# Fitting an antibody to a mixed polar and nonpolar surface

How can a binder cover exposed nonpolar groups without stranding the charges and amides beside them? The target, PTS galactitol transporter subunit IIB, posed this problem at a site where proline and isoleucine lay between an arginine-bearing loop and a helix rich in glutamine and acidic residues.

Target sequence: MKTIIVACGGGIATSATTATKINGRLDDMGLSGKAKAEAVDIKSLDMFMNTADLYVSVTPMARGQQEYPIPTVSGIPFLTGIGADQAMQQIVELLKLK

Starting antibody Fv: VH: QVQLVQSGAEVKKPGASVKVSCKGSGYTFTHHEIHWVRQAPGQRLEWIGEIFPLTGKTKYNQKFKGRVTLTVDISASTAYMELSSLRSEDTAVYYCARLEFEGLFYRNFAIWGQGTLVTVSS VL: DVVMTQSPLSLPVTPGEPASISCRSSQSLDTDYGYTNLNWYLQKPGQSPQLLIYGVPYLDSGVPDRFSGSGSGTDFTLKISRVEAEDVGVYYCMQMTQYPPTFGQGTKVEIK

Predicted starting complex, target first:
């Protein structure tokens, strides 16, 4: 079971919405048994970096601003809809779910 | 280097159809959305729609009311835009663009094809 | 659809002087999670649009720092601190916060 953590500087509700949308797409793809997204508080993010497999960030930054020790993708596409299919495929590939 | 190379200019009569190609190179074609944008002479840029090549999923600007069809040929790394029931108002330069994630978060069009002029006249 | 309105539509400039272009959206482009995707493009004659500013205020790679973008909500500005001859062309703002992506009318910058 791969663990996806989702965090947003704007609060846990945005992270929970993003996680719900990722989990819905995993279920639609038949992958819900292989990975799960969970919203975490941004202030607790460092606690999860050693155990999570992928970080979905909803804290927009400029190119090259911050790097994490695990694969990181933007959660913004799941909130706007723009690029959501591309972002979801990137998650599947990074986690090697197929 | 990432490139999008489009098919050449076309002259069409009203009521006809046109199919513009956009060949991608220098990247994994299936993993990036291709968007289509047009520019009529002296007019603003106008978004037409998008396709995700891996799945063939599309989204269209409602303005085109089912006149546009986006497809891909994965084996040729080529996206296609077909516009039917052409009118003189469809005279424009048609661009393909690859969806980019600038700074990880910001989706944008940084990579464009060279454009394809489609002229619709009697 | 979000309507993007630029002013001025024509901007004759003298090289070495500043230039400023306004872009207004018909609704706020801000989100509750700090995401605003307002972008600026330059289209030189006979060329495809080129990205200058992404997710205002960020400069695209290789863009000179005489270009700057600012704004939030419905009001955005592109500034060129000192116009150079190669800066001529049509400048477009574009929002990609929500579907459909929409562009402004363009501002033609030319040497007078």
């Amino acid at each position: 079971m791969k663990t996806i953590i989702v965090a947003c500087g704007g609060g846990i509700a945005t992270s929970a919405t993003t996680a719900t949308k990722i989990n819905g797409r995993l279920d639609d793809m038949g992958l819900s048994g292989k990975a799960k997204a969970e919203a975490v508080d941004i202030k607790s993010l460092d606690m999860f970096m050693n155990t999570a497999d992928l970080y979905v960030s909803v804290t927009p930054m400029a190119r090259g601003q911050q790097e994490y020790p695990i694969p990181t993708v933007s959660g913004i596409p799941f909130l706007t809809g723009i690029g959501a299919d591309q972002a979801m495929q990137q998650i599947v590939e990074l986690l090697k779910l197929k | 280097q990432v490139q999008l190379v489009q098919s050449g200019a076309e002259v069409k009569k009203p009521g006809a159809s046109v199919k513009v190609s956009c060949k991608g190179s220098g990247y994994t074609f299936t993993h990036h959305e291709i968007h289509w944008v047009r520019q009529a002479p002296g007019q603003r840029l106008e978004w037409i729609g998008e396709i995700f090549p891996l799945t063939g999923k599309t989204k269209y600007n409602q303005k085109f009311k089912g006149r546009v069809t986006l497809t891909v040929d994965i084996s040729a790394s080529t996206a296609y835009m077909e516009l039917s029931s052409l009118r003189s108002e469809d005279t424009a330069v048609y661009y393909c663009a690859r969806l980019e994630f600038e700074g990880l978060f910001y989706r944008n069009f940084a990579i464009w094809g060279q454009g394809t002029l489609v002229t619709v006249s009697s | 659809d979000v309507v993007m309105t630029q002013s001025p539509l024509s901007l004759p400039v003298t090289p070495g002087e500043p230039a400023s272009i306004s872009c207004r959206s018909s609704q706020s482009l801000d989100t509750d999670y700090g995401y605003t995707n307002l972008n600026w493009y330059l289209q030189k004659p006979g060329q495809s649009p080129q990205l200058l500013i992404y997710g205002v205020p960020y400069l695209d790679s290789g863009v000179p720092d005489r270009f700057s973008g600012s704004g939030s909500g419905t009001d955005f500005t592109l500034k060129i601190s000192r116009v150079e001859a190669e800066d001529v062309g049509v400048y477009y703002c574009m929002q990609m916060t929500q579907y459909p992506p929409t562009f402004g009318q363009g501002t033609k910058v030319e040497i007078k």

All structures and binding outcomes here were predicted by a model, not measured. Numbering is sequential along each chain. Binder residues are marked heavy or light, and all others belong to the target. Each variant was compared with the parent sequence, the best design up to that point.

## 1. Heavy H32Y, E102N and G103T, light Y33D

Heavy H32 grazed Q86, heavy E102 formed a salt bridge with R63, and heavy G103 skirted the R63 loop. Light Y33 lay against T14, V58, I76 and L79. The variant was a far poorer predicted binder and could not be placed reliably. Putting aspartate into a largely nonpolar patch was a plausible cause, though no change was isolated.

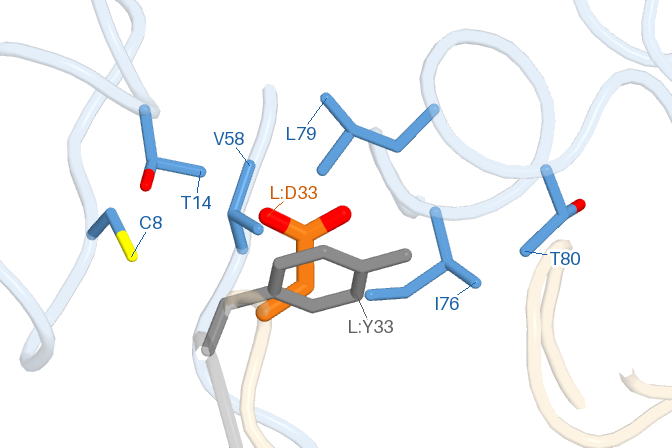
Light Y33D overlaid on the parent pose near T14, V58, I76 and L79, with the old side chain gray, the new orange and target residues blue. Here and below, any dashes link polar atoms that lie close in one sampled model; the text goes by what most predictions agree on, which may be fewer bonds.

## 2. Light Y58H

Light Y58, in CDR-L2, rested on A62. Predicted affinity was about the same with histidine, and the parent sequence stayed. Histidine made no lasting contact, and the heavy Y106 contact with P60 and light D60 salt bridge to R63 disappeared, suggesting that these interactions contributed little.

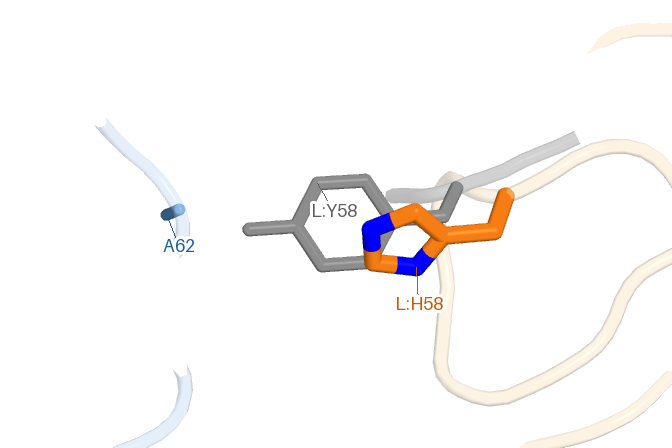
Light Y58H beside target A62.

## 3. Heavy Y106K

Heavy Y106, in CDR-H3, leaned on P60. Lysine was predicted to impair binding severely, and no dependable pose emerged. A flexible, charged chain was probably a poor substitute for a ring that could cover proline or support the binder's loop.

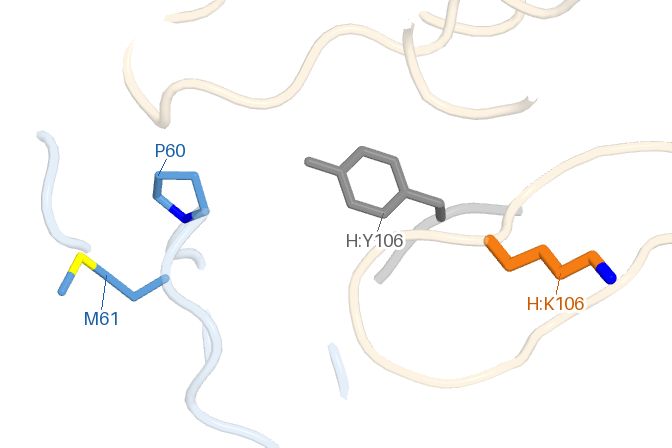
Heavy Y106K near target P60 and M61.

## 4. Heavy F52V and L54I

In CDR-H2, heavy F52 covered D85, Q86 and Q89, while heavy L54 touched Q89. The pair of changes greatly underperformed in silico, leaving the pose uncertain. Valine may have been too short to span this stretch of helix, but its effect could not be separated from isoleucine's.

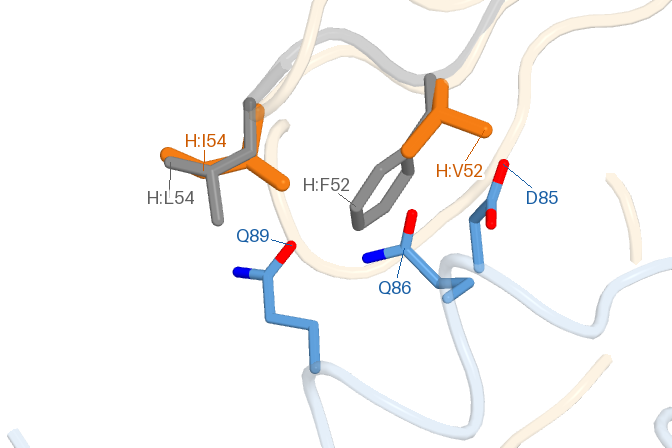
Heavy F52V and L54I with target D85, Q86 and Q89.

## 5. Heavy E33R

Heavy E33, in CDR-H1, sat near the like-charged D85 and made a backbone hydrogen bond with Q86. Predicted affinity decreased sharply with arginine, and no reliable complex formed. Although charge reversal looked attractive, the longer side chain may have disrupted the hydrogen bond or crowded the helix.

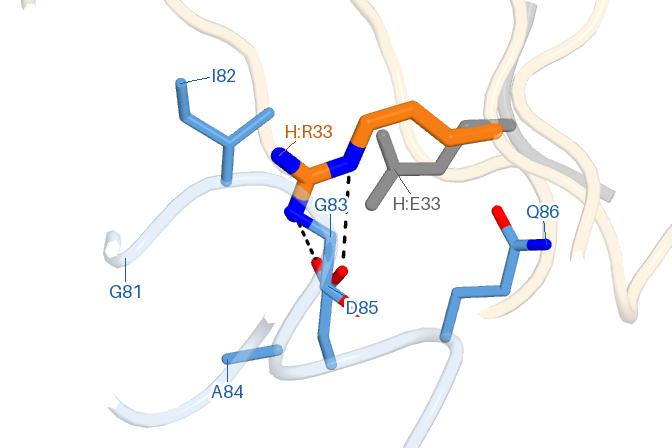
Heavy E33R alongside target G81 through Q86.

## 6. Heavy L54N

Heavy L54 lay against Q89. With asparagine, the variant performed about equally in silico and was not carried forward. The amide kept the contact and added a hydrogen bond to Q89, whose benefit perhaps only repaid the cost of shedding water.

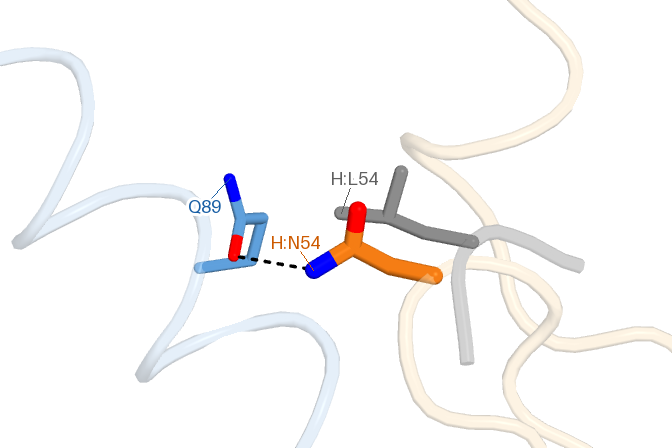
Heavy L54N beside target Q89.

## 7. Heavy H31Y, E33Y and L99Q, light Y33A

Heavy H31 touched E93, heavy E33 bonded with Q86, heavy L99 brushed G83 and Q86, and light Y33 covered the patch around I76. This was a much poorer predicted binder, with no trustworthy placement. Removing the light-chain ring or disturbing the Q86 bond could each have contributed.

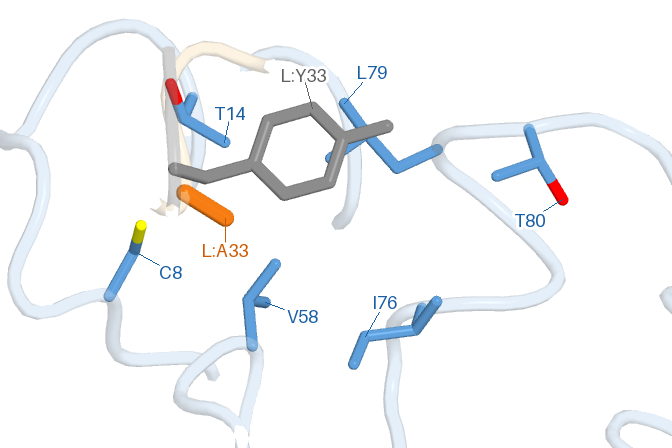
Light Y33A among target T14, V58, I76 and L79.

## 8. Heavy L104Y

Heavy L104, in CDR-H3, contacted the strand residue T72. Tyrosine was predicted to improve binding, and this variant became the parent sequence. The ring lay against R63, plausibly benefiting from the attraction between aromatic faces and arginine. Elsewhere, heavy H31 gained a hydrogen bond to Q89 and heavy L99 a backbone bond with Q86, while heavy F105 left T59.

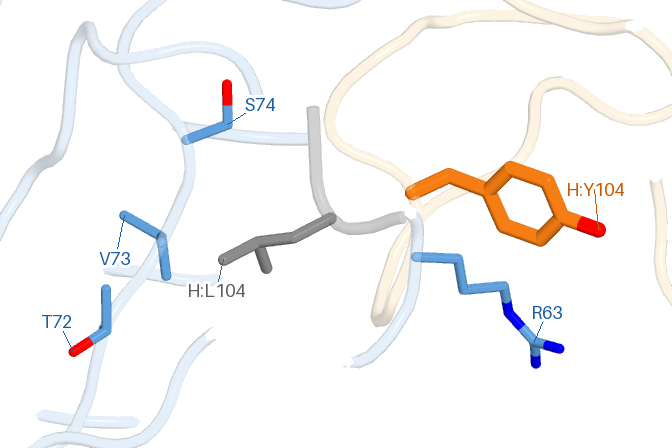
Heavy L104Y with target R63, T72, V73 and S74.

## 9. Heavy H31S, E102N, G103V and Y104V

Heavy H31 hydrogen-bonded to Q89 and E93. Heavy E102 and G103 lightly touched R63, where heavy Y104 rested. Predicted affinity decreased greatly, and the binding geometry was unresolved. Losing the ring and introducing adjacent branched valines may have spoiled the loop's fit, although the individual effects were unknown.

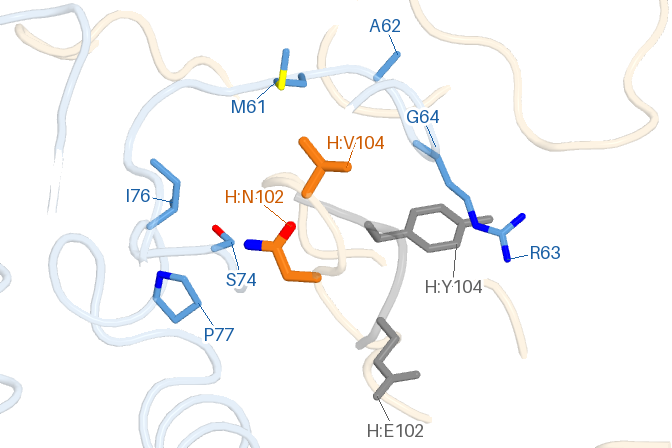
Heavy Y104V and E102N overlaid on the parent pose near target M61, R63 and S74.

## 10. Heavy Y106F

This change removed only the hydroxyl from heavy Y106, which sat on P60. The variant underperformed in silico. Phenylalanine still met P60, though heavy H31 lost its bond to Q89. The local contacts did not explain the preference for tyrosine.

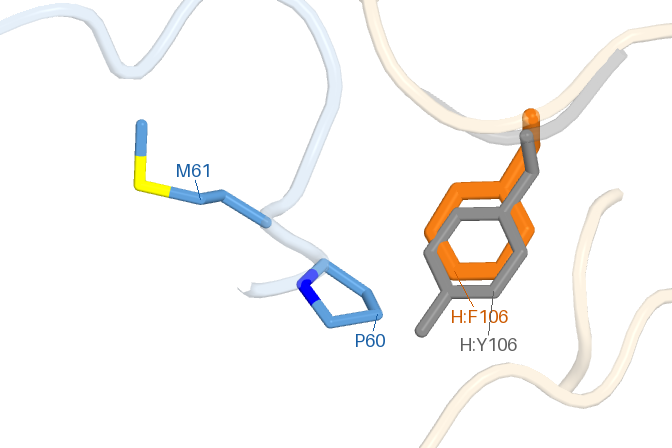
Heavy Y106F near target P60 and M61.

## 11. Heavy L99F

Heavy L99, in CDR-H3, touched Q86 and shared a backbone hydrogen bond with it. Phenylalanine gave a poorer predicted binder. It kept the bond and reached I82 and G83, and heavy Y106 met I76, but heavy H31 lost Q89. The extra bulk may have shifted the interface unfavorably despite the new contacts.

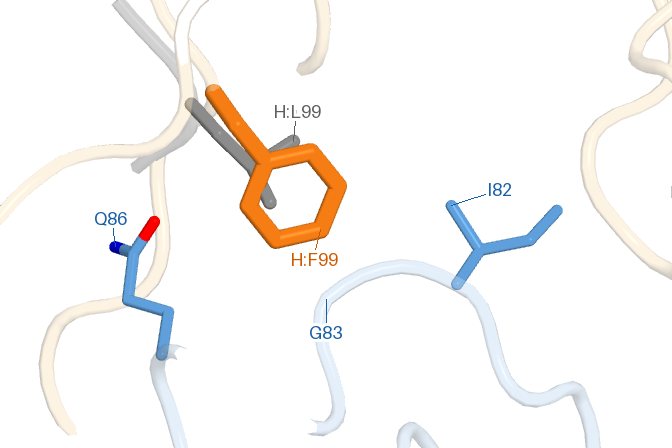
Heavy L99F with target I82, G83 and Q86.

## 12. Heavy F101Q and F105Y

In CDR-H3, heavy F101 lay on Q86 and Q90, and heavy F105 on S57 and S74. The changes were predicted to impair binding greatly. Heavy Y105 made broader contact, hydrogen-bonding to S57 and the T59 backbone, but heavy Q101 only grazed Q90. The bonds from heavy H31 to Q89 and heavy L99 to Q86 vanished. Losses along the helix probably outweighed any gain.

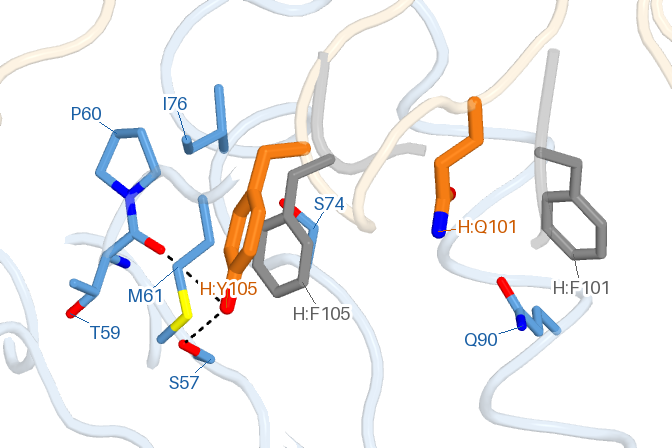
Heavy F105Y and F101Q with target S57, T59, S74 and Q90.

## 13. Heavy K57Q and F105N

Heavy K57 formed a salt bridge with D85, despite the nearby positive R25, while heavy F105 contacted S57 and S74. The variant underperformed by a wide margin in silico. Heavy Q57 scarcely reached D85, heavy N105 merely brushed M61, and heavy H31 lost Q89. The amides apparently could not replace the charge pair and ring together.

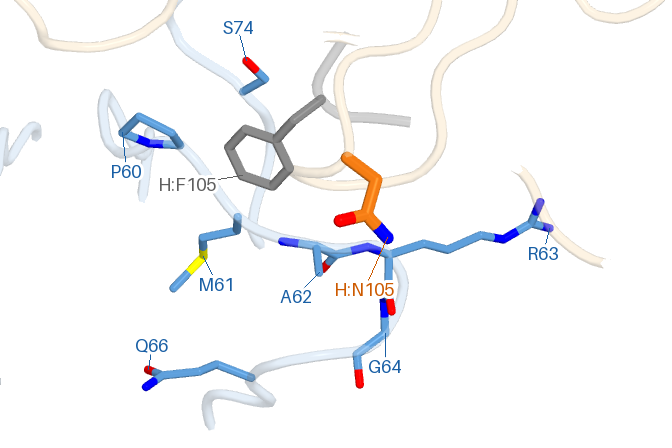
Heavy F105N near target P60, M61 and S74.

## 14. Heavy H31S and R107Q

Heavy H31 bonded to Q89 and E93, and heavy R107, in CDR-H3, rested on P77. Predicted affinity increased, and both changes entered the parent sequence. Heavy S31 only skimmed Q86, heavy Q107 settled against I82, and heavy F105 regained T59. A neutral side chain may have suited the nonpolar surroundings better than arginine, but neither change was tested alone.

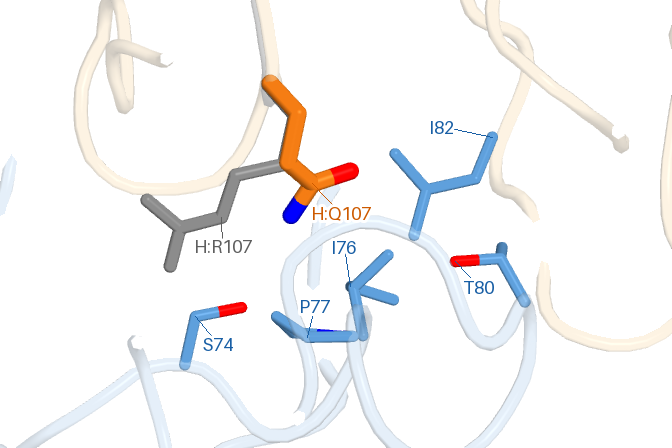
Heavy R107Q among target I76, P77 and I82.

## 15. Heavy H32Y, G103P and N108I, light D30V

Heavy H32 contacted Q86 and heavy G103 grazed R63, while heavy N108 and light D30 had no persistent target partner. The variant outperformed the parent sequence in silico and replaced it. Heavy Y32 kept Q86, heavy P103 met A62 and R63, and the other two remained without steady contacts.

Heavy S31 gained a hydrogen bond to E93, heavy Y104 reached M61, and heavy F105 exchanged S57 for V58. Heavy Q107 left I82, and light Y35 left P60. Proline may have stiffened CDR-H3 in a useful shape, but the credit belonged to the set.

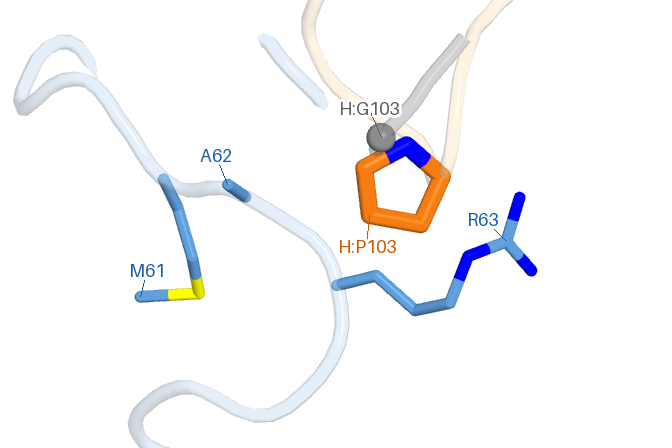
Heavy G103P near target M61, A62 and R63, with the old binder overlaid on the new pose.

## What the predictions favored

The best design was variant 15, a far better predicted binder than the start, with a confidently modelled interface. It carried heavy H31S, H32Y, G103P, L104Y, R107Q and N108I, plus light D30V.

Final sequence: VH: QVQLVQSGAEVKKPGASVKVSCKGSGYTFTSYEIHWVRQAPGQRLEWIGEIFPLTGKTKYNQKFKGRVTLTVDISASTAYMELSSLRSEDTAVYYCARLEFEPYFYQIFAIWGQGTLVTVSS VL: DVVMTQSPLSLPVTPGEPASISCRSSQSLVTDYGYTNLNWYLQKPGQSPQLLIYGVPYLDSGVPDRFSGSGSGTDFTLKISRVEAEDVGVYYCMQMTQYPPTFGQGTKVEIK

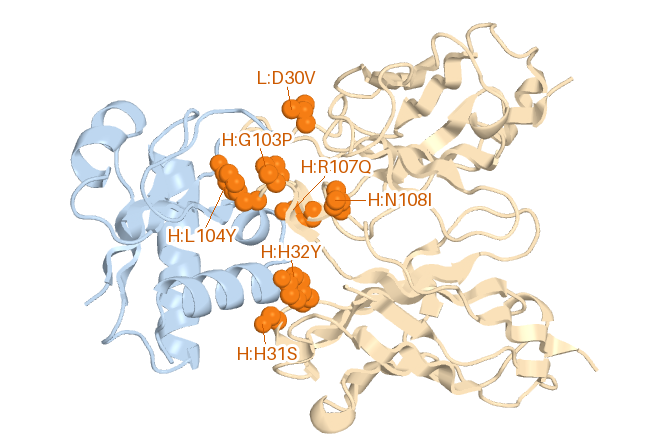
The final complex, with the target pale blue, the binder pale orange and side chains differing from the start as orange spheres.

The predictions favored broad aromatic coverage: heavy F52 and F101 around Q86, heavy Y104 against M61, T72 and V73, heavy F105 around P60 and S74, and light Y33 and Y35 over I76. Light M96 and Y99 covered I82, though they, like light Y35, were never varied. Polar anchors came from heavy E33 with Q86, heavy S31 with E93, and the salt bridges of heavy K57 with D85 and heavy E102 with R63.

Single changes favored tyrosine at heavy 104 and 106, leucine over phenylalanine at heavy 99, and glutamate over arginine at heavy 33. Heavy P103 and Q107 were supported only in combination, while heavy 54 and light 58 each tolerated a substitution. The predictions argued against replacing the central rings with small or charged residues, reversing a charge because of one neighbor, and adding contacts at the expense of the wider fit.